The target was a DUF1893 domain-containing protein from Fusobacterium, with this sequence: MNNIMRIKKIFLENRNVNIMILKNNEIVYYSNEKGIFSMYNLYKNNKNILNNAVIADKIVGRAIAIIAIASKVRGIYAKIISKNAYDLLVKNNIKVEYQKKVLSILNHNGSDKCPVEKLAENIGSADALILLLDKFLKGR

The starting nanobody, numbered sequentially along its chain, was this: DVQLVESGGGLVQPGGSLRLSCAASESTLSKYSIAWYRQGPGEQRELVAVIFSVGGTRYADSVKGRFTISRDNAKNMVYLLMSNLRPEDTAVYYCNRVFGEPWGQGTQVTVSS

Folding the sequences together gives this model.
Amino acid sequence: MNNIMRIKKIFLENRNVNIMILKNNEIVYYSNEKGIFSMYNLYKNNKNILNNAVIADKIVGRAIAIIAIASKVRGIYAKIISKNAYDLLVKNNIKVEYQKKVLSILNHNGSDKCPVEKLAENIGSADALILLLDKFLKGR
Amino acid sequence: DVQLVESGGGLVQPGGSLRLSCAASESTLSKYSIAWYRQGPGEQRELVAVIFSVGGTRYADSVKGRFTISRDNAKNMVYLLMSNLRPEDTAVYYCNRVFGEPWGQGTQVTVSS
């Protein structure tokens, strides 16, 4: 069983978990909070956890994709993935499996793009994204 | 395969403290993310605390501020220090690799006045 199929099985069996990280056949991180908070914090403070890791996440957008690419993540399982995130990950040779692909990730009430997706819309590098996320997340 | 044995349970009054221990006979625990779980009467097993192999800890909301998970690599042990215990903490407590199998016998904690 490859690492994406292994983490997918564990992830689907634990429905209260929003993000998991598998490395060396071991779950090395999980969180019940939105995955962007975990990826942001790991990128800033403990990026080595992400290198060569496989990630399972409920919702994968462009922001998570940019961080995953910069961190040399090996593979991703997503319950929901945006077309933009999928295309970007595949272009950068990250293995991707998903349950559902959508055009864009929307905010809570569906009226507009998710705020994080709007921040990431025209960003191509993780360092630039982290600077914007610093401002966005510090205001919380 | 990692074989883990729980110990340190017992009967304690509300407000009391206990320290549970998780030992491995033939494996180095520092290589693994270890979790404590508990299962009360008629309830599903719930994850209460995690110590990750890469560093860091995580707690269920119901035990935050009262329980502390720690590891002692020299003794090859993981501990759960439980403080300010309440009757609802009564359960069989298990340690395991995070989302791992199989399960040990567990150790009973009973909080009763």

Every structure and every change in binding described here came from computation, and none was measured.

The first candidate was F52->Y/R58->N, and what it produced was weaker predicted binding. In the binder's CDR2, F52 had rested against target Y29 and Y30, while R58 had lain along target Y30 and S31, hydrogen-bonding to the serine. The variant could not be placed reliably on the target, so neither mutation could be singled out. The starting design remained the running best.

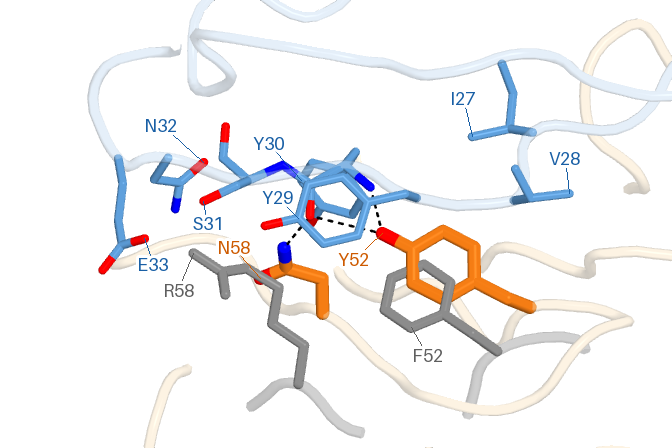
Binder mutations F52->Y/R58->N near target Y29, Y30 and S31, with old side chains in gray, new ones in orange and target residues in blue. Throughout, dashed lines are the polar contacts of just the one model drawn; only those that persist from model to model count as bonds in the text.

Candidate Y32->P/R58->N behaved in the predictions as roughly equivalent to the running best, and was not kept. Binder position 32, in CDR1, only grazed target E26 as either tyrosine or proline. The shorter N58 gave up the hydrogen bond to target S31 and merely brushed target Y30 and N32, which suggested that the arginine's contacts were dispensable.

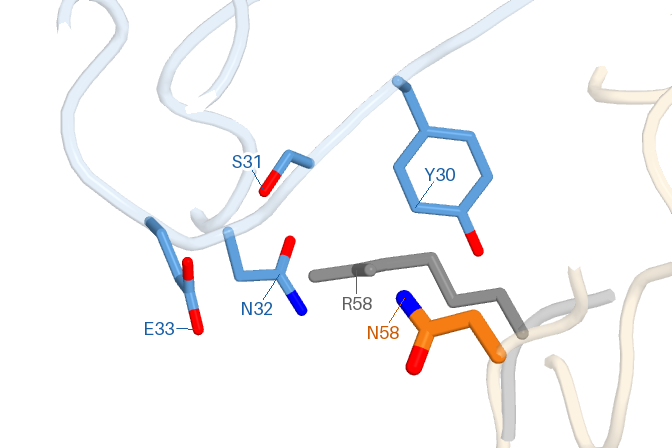
Binder mutation R58->N beside target Y30, S31 and N32.

S53->A seemed to leave predicted affinity intact. The binder's S53, in CDR2, had made only glancing contact with target V28, and alanine made no lasting contact at all. The hydroxyl apparently contributed little in this setting, but with nothing gained, serine stayed.

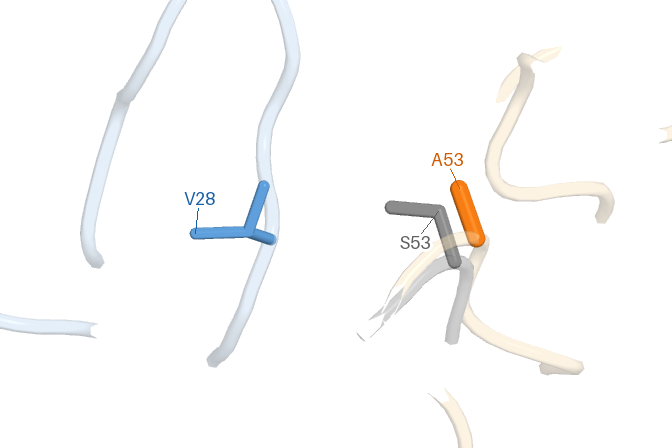
Binder mutation S53->A beside target V28.

F52->H/R58->F yielded a binder expected to grip the target less firmly than the running best. Histidine put a smaller, more polar ring where phenylalanine had met target Y29 and Y30, and the new F58 side chain could not hydrogen-bond to target S31. Either might have mattered, but no dependable model of the complex emerged to settle it.

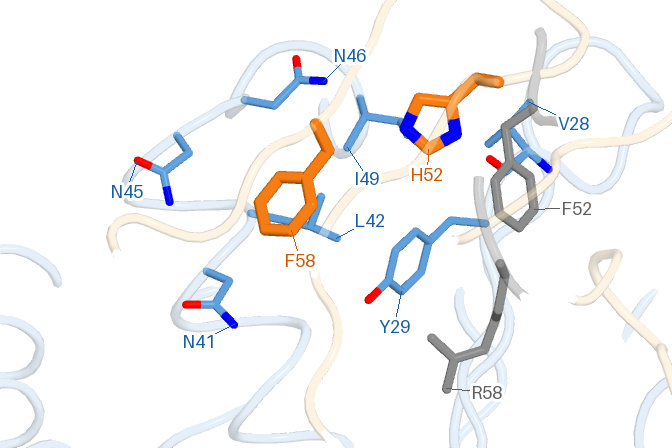
Binder mutations F52->H/R58->F with target residues including V28, Y29 and I49.

With V50->F/F99->Y, the computed affinity for the target fell. The binder's V50, in CDR2, had touched target Y30, and its F99, in CDR3, had nestled among target I10, N14, M20, I27 and Y30. The new arrangement was uncertain. A ring at position 50 may have crowded the interface, or the added hydroxyl at 99 may have suited that largely nonpolar patch poorly.

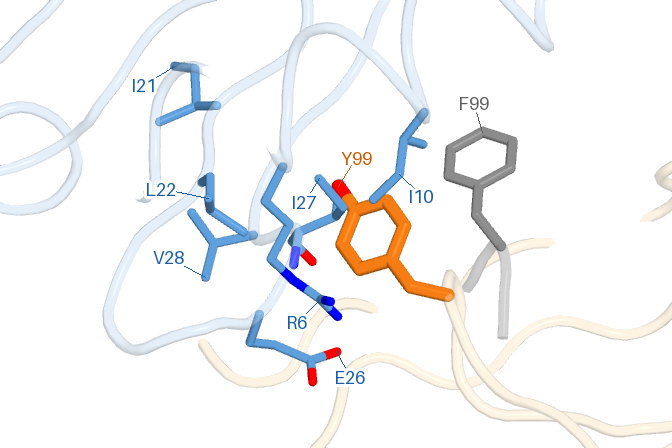
Binder mutation F99->Y, overlaid on the earlier design's pose, with target R6, I10 and I27.

What V50->Y/F99->M produced was weaker modelled binding. This candidate also put a bulky ring in place of the valine next to target Y30, and it traded the flat ring of binder F99 for a flexible chain. It found no convincing placement, so crowding and poorer packing both remained conjectures.

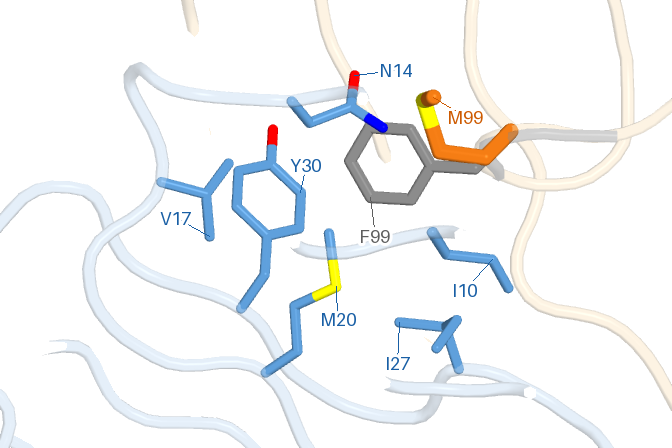
Binder mutation F99->M, overlaid on the earlier design's pose, among target I10, M20, I27 and Y30.

Candidate S33->N behaved as a compromised binder in the predictions. The binder's S33, in CDR1, had sat just within reach of target I27 and V28, on a strand. Where the asparagine went could not be established, but since this mutation came alone, a reasonable inference was that the position had little room for a larger side chain.

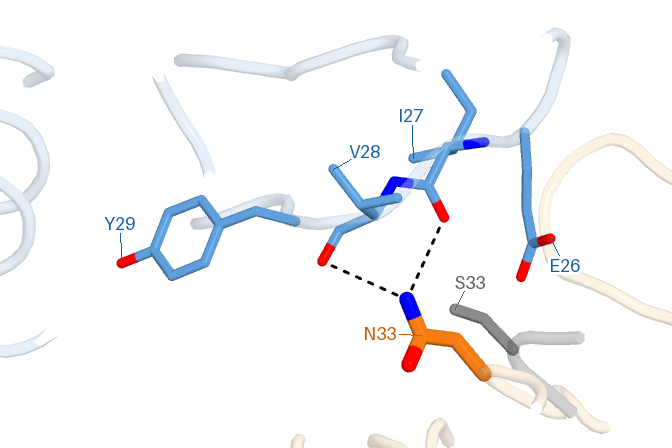
Binder mutation S33->N beside target E26, I27 and V28.

F52->H/F99->N seemed to diminish predicted affinity. Both binder phenylalanines became more polar, one where it had met target Y29 and Y30, the other where it had covered the patch around target I10, M20 and I27. Lost hydrophobic packing was a plausible cause, although the modelled complex was too uncertain to show it.

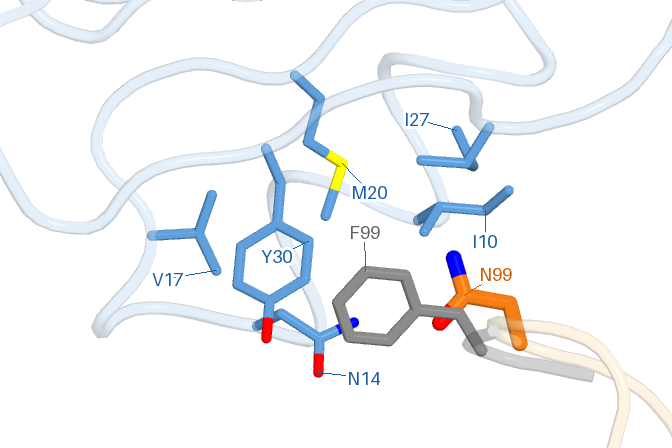
Binder mutation F99->N, overlaid on the earlier design's pose, among target I10, N14, M20 and I27.

V50->N/R58->K yielded a binder predicted to hold the target more firmly than the running best. Binder N50 kept valine's packing against target Y30 and added a hydrogen bond to it. K58 still leaned on that tyrosine but let go of target S31, and binder R97 gained a hydrogen bond to the backbone of target N25. A compact amide probably suited a tyrosine, which offers both a ring and polar groups, though the credit belonged to the pair. Both mutations were carried forward.

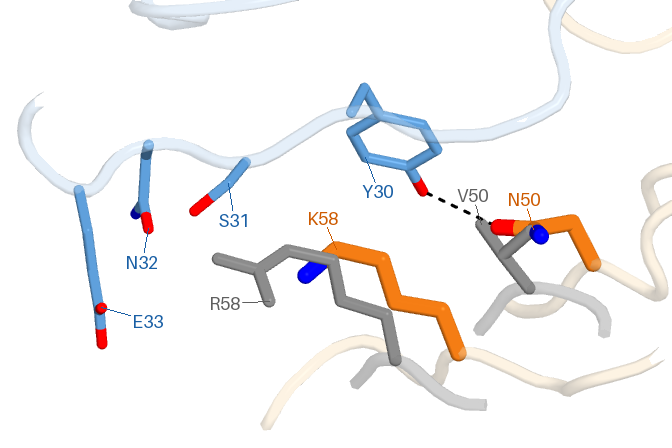
Binder mutations V50->N/R58->K around target Y30 and S31.

With F52->L/G100->K, predicted affinity fell sharply. In the running best, binder F52 spanned target V28, Y29 and Y30, while G100, in CDR3, had no stable contact. The variant had no trustworthy bound structure. Losing the ring could have cost packing, and replacing glycine could have restricted the shape of the loop.

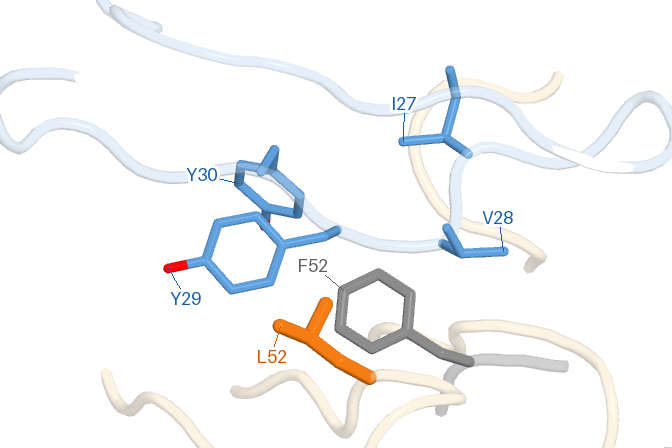
Binder mutation F52->L beside target V28, Y29 and Y30.

What V54->I/E101->K produced was tighter predicted binding. In the binder's CDR2, isoleucine met target V28 and I49 as valine had, with more nonpolar surface to offer. In CDR3, E101 had sat near the like charge of target E13, which lysine now touched lightly. Binder F52 also picked up target I27, and binder S53 settled against target E26. Fuller packing and relief of repulsion may both have helped, and this candidate became the running best.

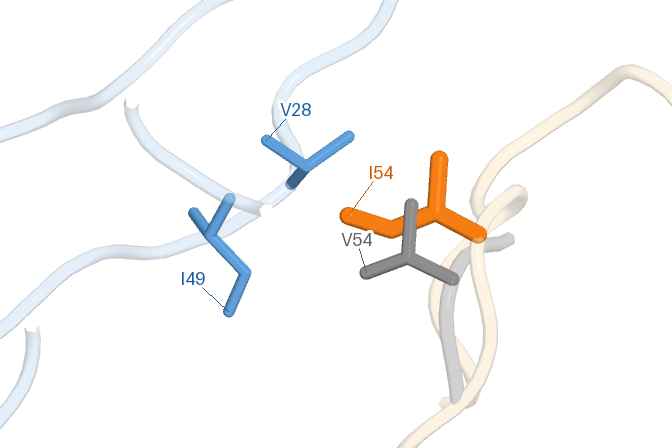
Binder mutation V54->I with target V28 and I49.

Candidate R97->K behaved, as modelled, like a severely compromised binder. Binder R97, in CDR3, had formed a salt bridge with target E26 and a hydrogen bond to the backbone of target N25, despite lying near the positive target R6. Lysine kept the salt bridge but lost that hydrogen bond. Binder S33 also lost its backbone hydrogen bond to target E26, and binder F52 left target I27 and V28, although binder I54 gained target Y29. Charge alone evidently fell short, perhaps because arginine's branched tip could hold neighbouring partners at once.

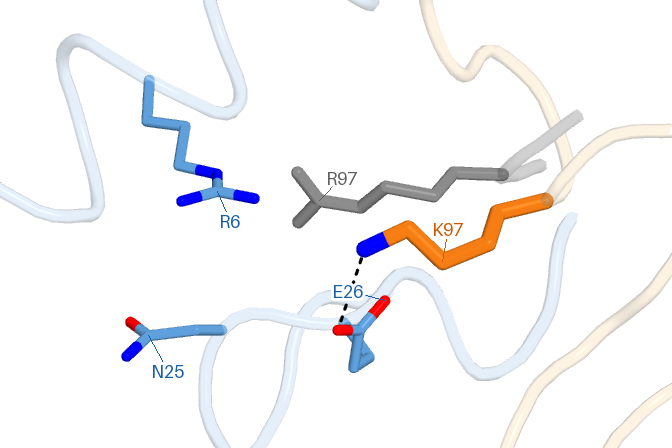
Binder mutation R97->K with target R6, N25 and E26.

F52->L/I54->L seemed to diminish computed affinity greatly. Binder F52 had stretched across target I27 through Y30, whereas leucine reached only V28. Binder L54 still met target V28 and I49. Elsewhere, binder S33 and S53 lost their hydrogen bond and packing, respectively, with target E26, and binder K58 came off target Y30. The contacts pointed toward the missing ring, though the pair of mutations left that unproven.

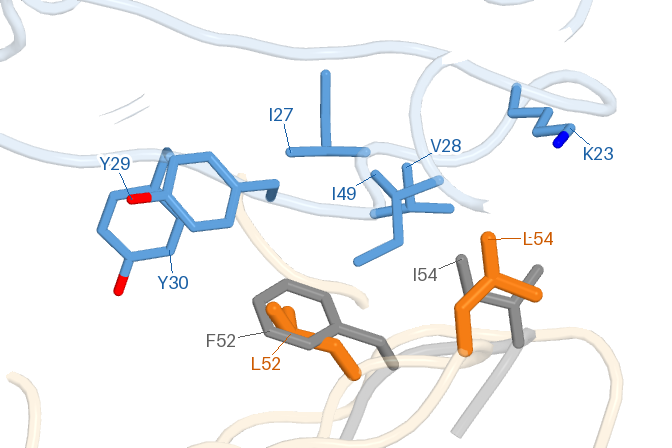
Binder mutations F52->L/I54->L with target I27 through Y30 and I49.

S53->A, made on the updated running best, yielded a binder expected to grip the target less firmly. Binder S53 now rested against target E26, and alanine kept no regular contact. The same mutation had been neutral in the starting design, so the serine's value apparently depended on how the surrounding interface positioned it.

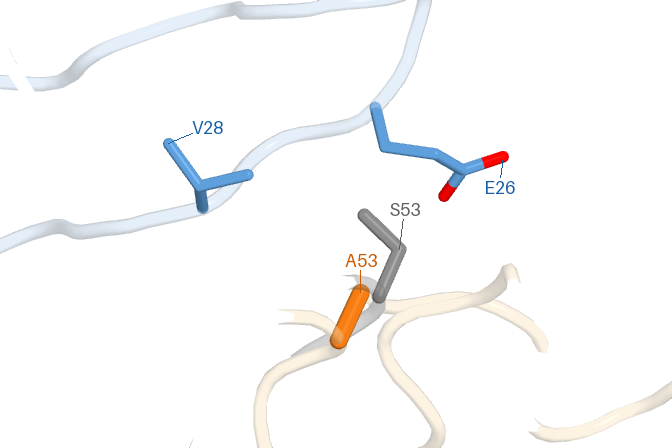
Binder mutation S53->A with target E26 and V28.

With V98->L, the predicted affinity for the target rose. This binder position, in CDR3, lay against target I27 and Y30 both before and after, and the longer leucine probably filled the space more snugly. Binder K58 gained a hydrogen bond to the backbone of target Y30, while binder F52 gave up target I27. The mutation was carried into the running best.

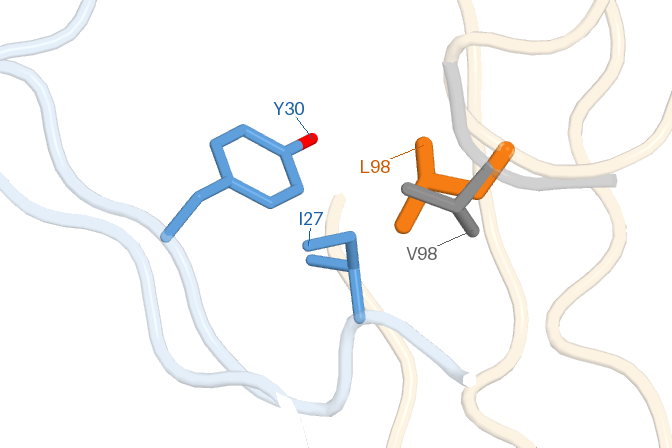
Binder mutation V98->L with target I27 and Y30.

What R97->Y produced was far weaker computed binding. A neutral tyrosine could not reproduce the binder arginine's salt bridge to target E26, and might not have reached the backbone of target N25 either. That reading rested on chemistry, because the variant's position on the target was unresolved.

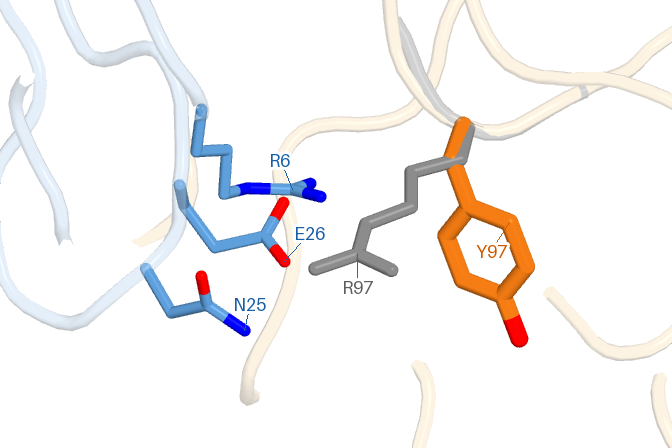
Binder mutation R97->Y, overlaid on the earlier design's pose, with target R6, N25 and E26.

Candidate L98->M behaved as a much poorer binder in the predictions. Methionine still touched target I27 and Y30, but binder N50 no longer packed against that tyrosine. Leucine's branched shape may have supported the local fit, though so small a change in contacts did not fully explain so large a drop.

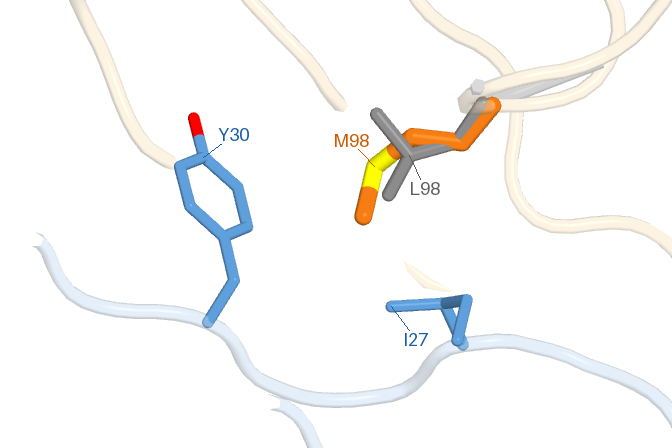
Binder mutation L98->M with target I27 and Y30.

K31->D/R97->K seemed to lower predicted affinity. Binder position 31, in CDR1, only skimmed target E26 with either charge. K97 again kept the salt bridge to target E26 without the hydrogen bond to target N25, and binder K58 lost its bond to the backbone of target Y30. This agreed with the earlier loss from R97->K alone, while the aspartate's contribution stayed unknown.

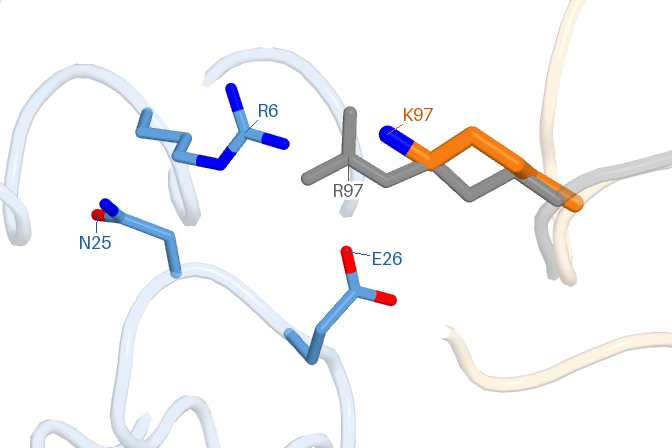
Binder mutation R97->K beside target R6, N25 and E26.

The best design overall carried V50->N/V54->I/R58->K/V98->L/E101->K. It was predicted to bind far better than the start, with a confidently modelled interface.

Its sequence was this: DVQLVESGGGLVQPGGSLRLSCAASESTLSKYSIAWYRQGPGEQRELVANIFSIGGTKYADSVKGRFTISRDNAKNMVYLLMSNLRPEDTAVYYCNRLFGKPWGQGTQVTVSS

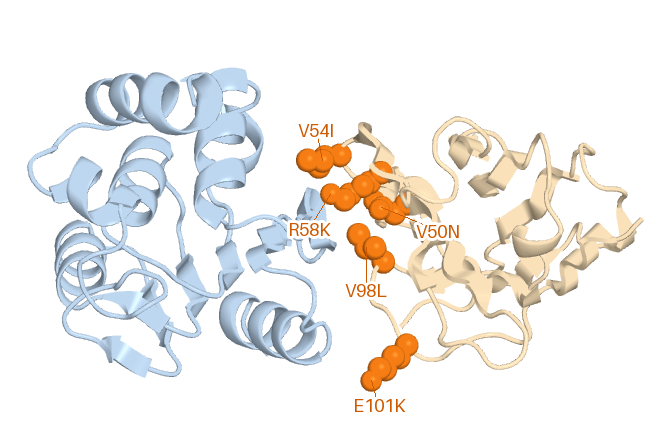
The whole final complex, with the target in pale blue, the binder in pale orange and side chains that differ from the start as orange spheres.

So what did this target want from a binder? The predictions favored close coverage of its strand from E26 to Y30. Around target Y30, that meant the binder's framework L47, a compact hydrogen-bonding asparagine at 50, lysine at 58 and a branched leucine at 98. They favored phenylalanine at binder 52, across target V28 to Y30, and at binder 99, reaching toward target I10 and M20, although neither ring was ever changed alone. Isoleucine at binder 54, against target V28 and I49, was favored together with lysine in place of the binder's E101 near target E13.

Around target E26, the predictions favored arginine at binder 97, for both its salt bridge and its hydrogen bond to the target backbone, and small serines at binder 33 and 53, the former hydrogen-bonding to target E26 and I27. They argued against lysine or tyrosine at 97, methionine at 98, asparagine at 33, and alanine at 53 once that serine was engaged. Less directly, from paired mutations, they argued against bulky rings at 50 and against giving up either phenylalanine.